Side-chain replacements in a nanobody designed against a BLUF domain-containing protein

The target was a BLUF domain-containing protein, with the sequence: MPHTLCYVSSAKSSLTDLDIDHLFRVNKRNNTKYGISGILVYNYGNFLQILEGDKQTIYFLFEKISQDSRHNNIIKLIDASTDEHIFEGYDSGFVIVENSKKLNQLKKYLDWVKEAELNTVDKIINIVENFIVKK

The starting nanobody, numbered sequentially rather than by an antibody scheme, was: EVQLVESGGGLVQPGGSLRLSCAASGFTFSDYIMSWVRQAPGKGLEWVSYIFRDSDLINYADSVKGRFTISRDNSKNTLYLQMNSLRAEDTASYYCARFILGEVRFDVWGQGTLVTVSS

Every structure and every verdict on binding here came from computation, and none from experiment.

The first candidate replaced F with P at position 99, in the binder's CDR3, and was strongly disfavored by the calculation. F99 had rested against target I75, whereas the variant could not be placed on the target with confidence. Proline probably both removed that hydrophobic contact and constrained the base of the loop.

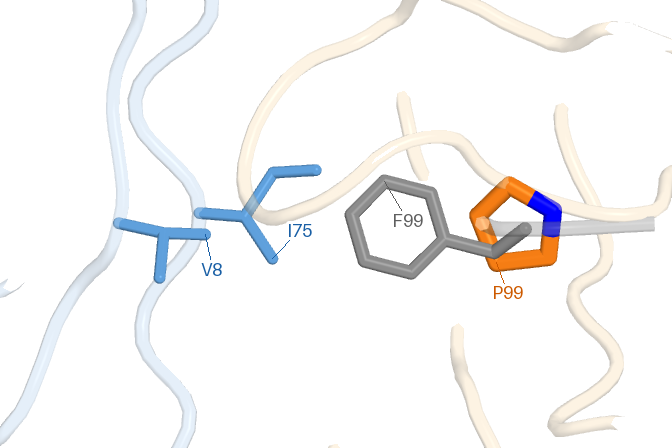
F to P at position 99, laid onto the earlier pose near target V8 and I75, with the old side chain gray, the new one orange and target residues blue. These views use one predicted model apiece and draw its polar contacts as dashes; the text goes by what most predictions agree on, which may be fewer bonds.

Changing D to T at position 56 in CDR2 and L to W at position 101 in CDR3 was predicted to diminish binding sharply. D56 had hydrogen-bonded to target N126. L101 had nestled among target V8, L77, I127 and N130, with its backbone bonded to that of K135. No reliable pose emerged. Tryptophan may have been too bulky, although the replacements were not tested separately.

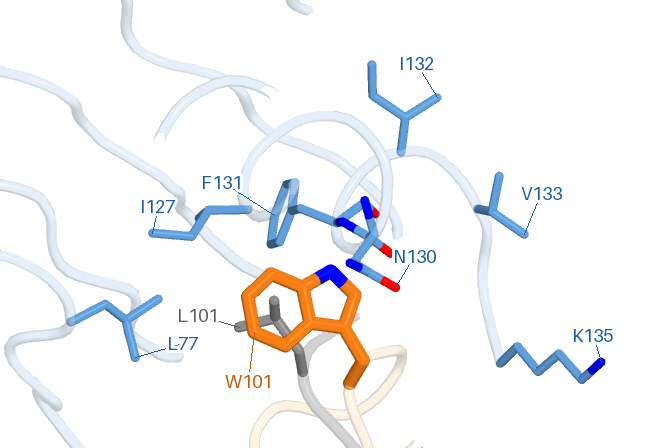
L to W at position 101, with target residues including L77, I127 and F131.

The next candidate combined L to F at position 101 with E to W at position 103, and was expected to hurt considerably. It gave up the leucine's contacts and the packing of E103 against target K134, and its placement was uncertain. Either aromatic ring could have been responsible.

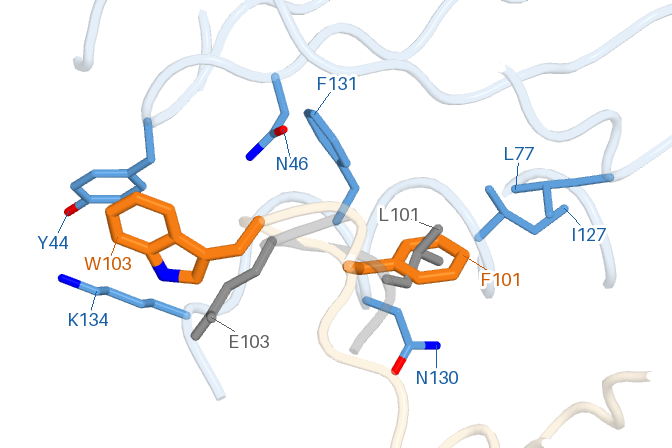
L to F at position 101 and E to W at position 103, with target residues including I127, F131 and K134.

On its own, L to Y at position 101 was heavily disfavored by the calculation. The model again found no dependable pose, suggesting that the largely hydrophobic site around target V8, L77 and I127 suited a branched aliphatic side chain better than a long ring with a polar tip.

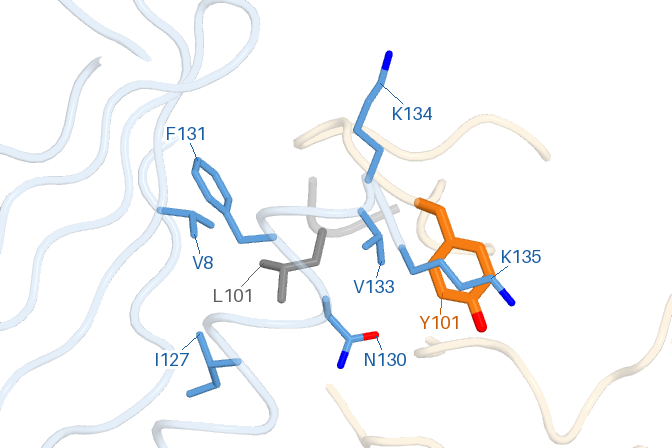
L to Y at position 101, laid onto the earlier pose near target V8, I127 and N130.

Two CDR2 replacements, Y to L at position 50 and R to S at position 53, were together predicted to boost binding. Y50 had touched target I75 and L77 and hydrogen-bonded to the L77 backbone, while L50 kept only the packing against L77. S53 lost the arginine's hydrogen bond to target N130. Elsewhere, binder D56 gained contact with target K123, and the backbone of binder Y60 bonded to target K76. A better fit of the neighboring residues may have outweighed the lost bonds. This candidate became the running best.

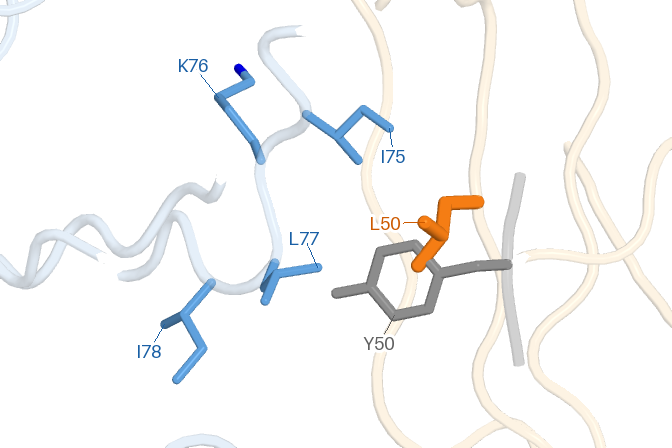
Y to L at position 50, beside target I75, K76, L77 and I78.

In that background, V to Y at position 104 in CDR3 was expected to hurt. The tyrosine retained the valine's contacts with target V8, S9 and N46, reached I75 and N73, and bonded to the N73 backbone. However, binder F52, N59 and Y60 lost interactions with target K76 and L77, so accommodating the ring may have displaced CDR2.

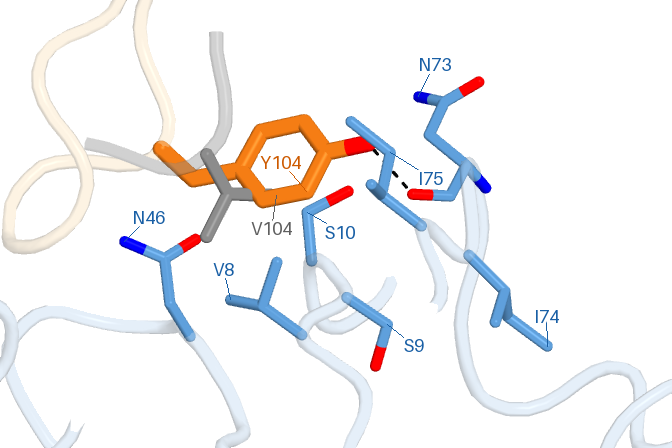
V to Y at position 104, with target residues including V8, N46, N73 and I75.

The calculation disfavored I to D at position 100 paired with G to Q at position 102. I100 had only grazed target K135, and D100 found no lasting partner. Unlike the loosely contacting glycine, Q102 packed against target F131 and hydrogen-bonded to N46 and V133. Those gains came with losses at target K76, including its salt bridge with binder D62, which may have cost more.

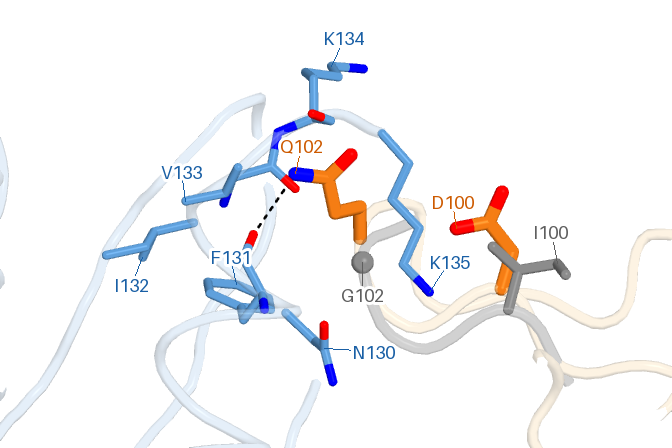
I to D at position 100 and G to Q at position 102, near target F131, V133 and K135.

Replacing S with G at position 55 and D with N at position 56 was predicted to leave binding essentially unchanged. Neither residue at position 55 engaged the target steadily. The neutral N56 lost the aspartate's salt bridge with target K123, which therefore seemed dispensable, perhaps because binder F52 and L57 gained packing on target N126 and I127. The running best was retained.

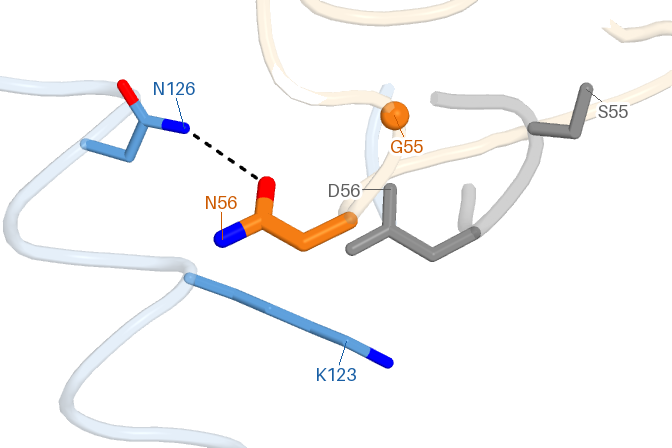
S to G at position 55 and D to N at position 56, near target K123 and N126.

Reverting L to Y at position 50 was predicted to diminish binding relative to the running best. The hydrogen bond to the target L77 backbone returned, but binder W47 lost contact with target I75, F52 with L77, and D56 with K123. This isolated a preference for leucine over tyrosine, plausibly because the smaller side chain let its neighbors approach the target.

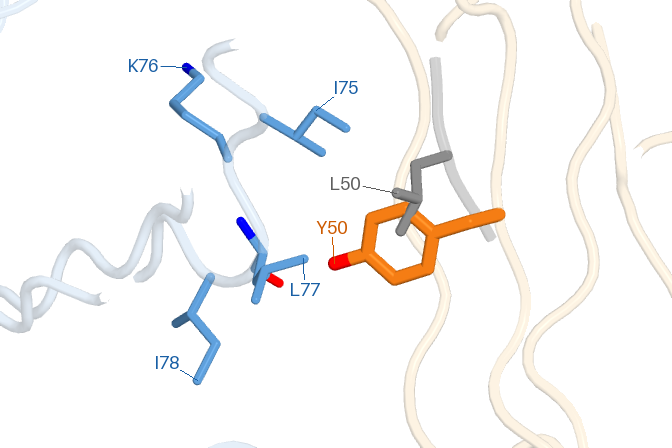
L to Y at position 50, beside target I75, K76, L77 and I78.

L to Y at position 101, now made in the running best with L50 and S53, was expected to hurt substantially. Here the tyrosine could be placed: it packed against target L77, I127, N130 and F131 and hydrogen-bonded to N126 and N130. It no longer touched V8 as leucine had, hinting that a good fit in the hydrophobic site mattered more than extra polar contacts.

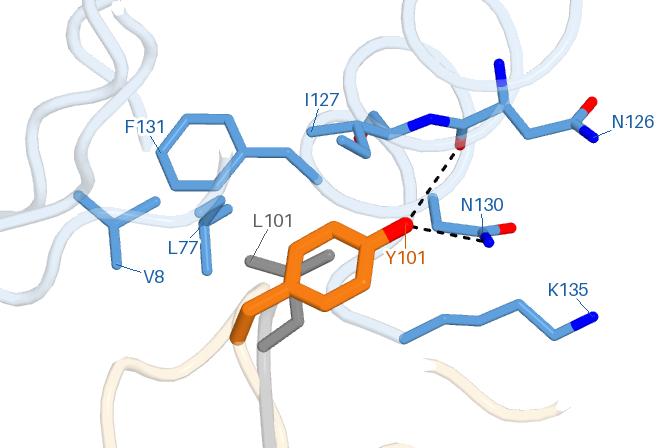
L to Y at position 101, with target residues including V8, N126, I127 and N130.

A candidate with V to F at position 104 was disfavored by the calculation. The ring kept target V8 and S9, gave up N46, and spread onto S10, N73 and I75. Meanwhile, binder N59 and Y60 lost hydrogen bonds to target L77 and K76, and the salt bridge from binder K65 to target D79 disappeared. As with tyrosine, local gains appeared to be paid for elsewhere.

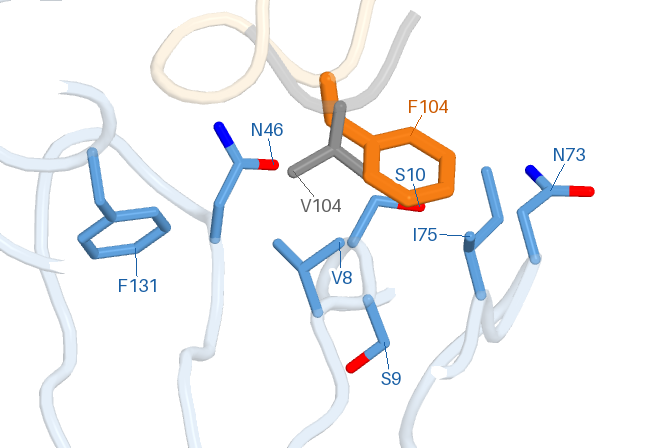
V to F at position 104, with target residues including V8, S9, N73 and I75.

A large drop in binding was predicted for L to D at position 101 combined with G to M at position 102. No trustworthy pose was obtained. Placing a charge where leucine had met target V8 and I127 was a likely penalty, though adding bulk at the glycine could also have contributed.

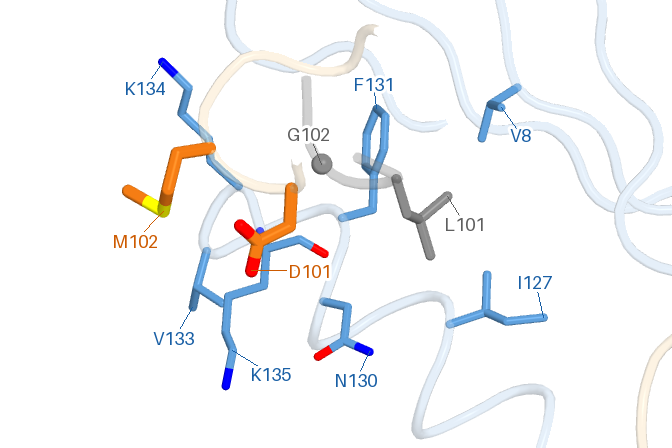
L to D at position 101 and G to M at position 102, laid onto the earlier pose near target V8, I127 and F131.

Replacing L with M at position 50 and N with Y at position 59 was strongly disfavored by the calculation. M50 only brushed target L77. N59 had lain along target K76, L77 and I78 and bonded to the L77 backbone, whereas Y59 scarcely reached K76. Together the replacements seemed to loosen the binder's hold on this strand.

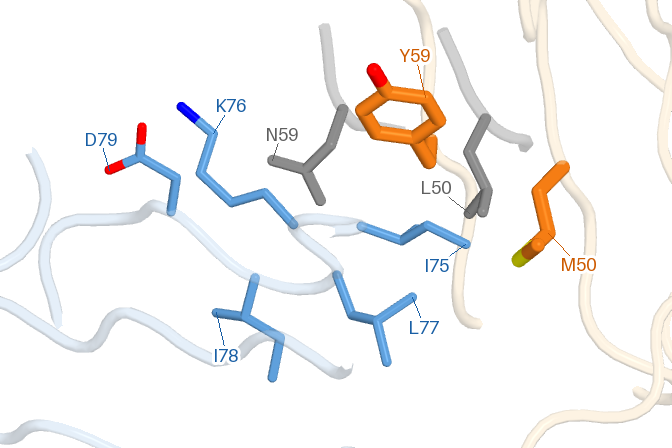
L to M at position 50 and N to Y at position 59, beside target I75 through D79.

Shortening L to V at position 57 in CDR2 was expected to help. The side chain kept its contact with target K123 and exchanged I78 for I127. Binder F52 shifted from target L77 to N126, L101 gained N130, and the hydrogen bond from N59 moved from the L77 backbone to that of K76. The compact valine may have seated the binder better against the helix carrying K123 and I127. This candidate became the running best.

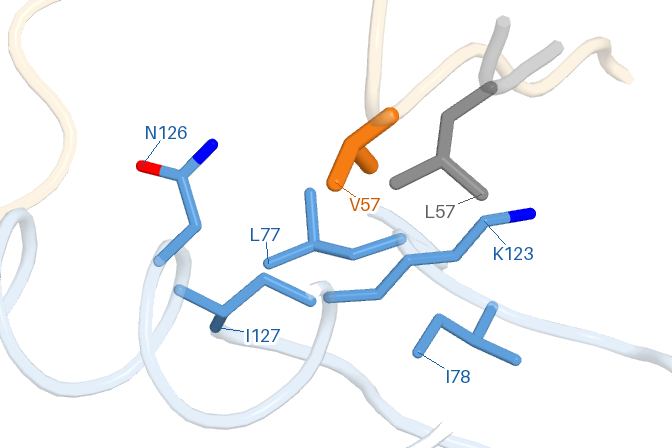
L to V at position 57, with target residues including I78, K123 and I127.

Next, F to I at position 52 with G to S at position 102 was predicted to diminish binding greatly. I52 kept target I127 but lost N126. S102 preserved the glycine's backbone hydrogen bond to target N46 and added contact with F131, while binder L101 lost target L77. Reduced coverage of the helix or a disturbed CDR3 could each have explained the result.

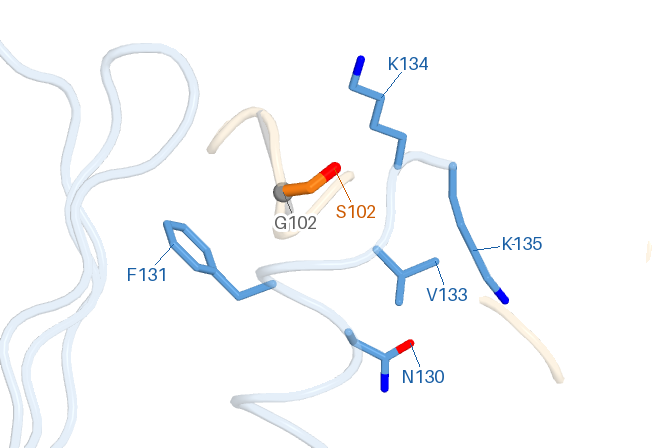
G to S at position 102, with target residues including N130, F131 and K134.

L to P at position 50 was expected to hurt severely. Proline made no persistent contact where leucine had met target L77, and binder F52 and V57 lost packing on the target helix. Lacking a backbone NH, proline may have distorted the strand leading into CDR2.

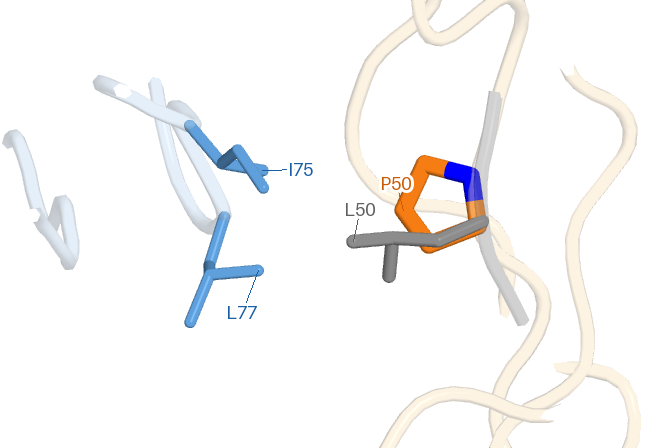
L to P at position 50, near target I75 and L77.

The calculation heavily disfavored V to L at position 104. Leucine touched the same target residues as valine, V8, S9 and N46, so the local contacts did not explain the size of the effect. Farther away, binder N59 and D62 lost interactions with target K76, consistent with a larger side chain shifting the pose.

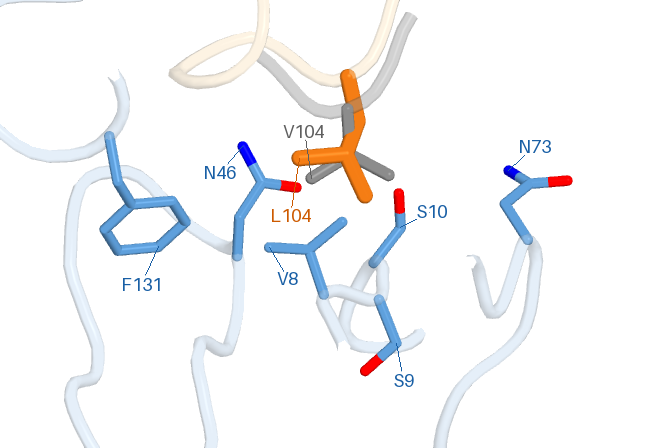
V to L at position 104, with target residues including V8, S9 and N46.

Introducing F to H at position 52 and V to H at position 104 was predicted to diminish binding markedly. F52 had covered target N126 and I127, and V104 had met V8, S9 and N46, but the variant had no well-defined pose. The more polar histidine may have suited either site poorly.

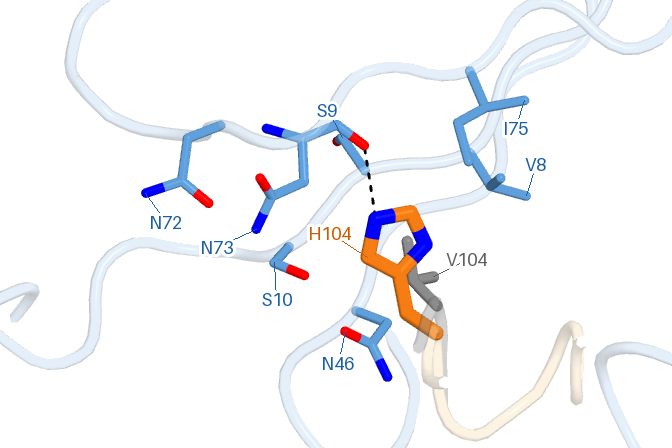
V to H at position 104, with target residues including V8, S9, N46 and I75.

The best design overall carried Y to L at position 50, R to S at position 53 and L to V at position 57. It was strongly favored over the start by the calculation, with moderate confidence in the modelled interface. Its sequence was: EVQLVESGGGLVQPGGSLRLSCAASGFTFSDYIMSWVRQAPGKGLEWVSLIFSDSDVINYADSVKGRFTISRDNSKNTLYLQMNSLRAEDTASYYCARFILGEVRFDVWGQGTLVTVSS

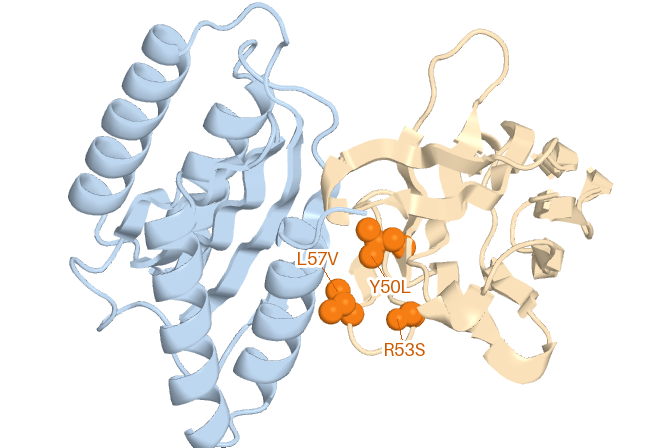
The final complex, with the target pale blue, the binder pale orange and the side chains that differ from the start as orange spheres.

For this target, the predictions favored modestly sized hydrophobic side chains at key positions: binder L50 against target L77, V57 against K123 and I127, L101 among V8, L77, I127, N130 and F131, and V104 against V8, S9 and N46. Aromatic residues served elsewhere, with binder W47, F99 and F106 on target I75, and F52 on N126 and I127. Polar support came from binder D54 bonding to target N126, N59 to the K76 backbone and the G102 backbone to N46, and from salt bridges linking binder D62 to target K76 and binder K65 to target D79.

The predictions argued against proline at positions 50 and 99, tyrosine at 50 and 101, and larger side chains at 104. Other replacements at 101, and those at 52, 59 and 102, were disfavored only in pairs, so their individual costs remained uncertain. Extra local contacts were often a poor trade when they came with a weaker hold on target K76 and L77.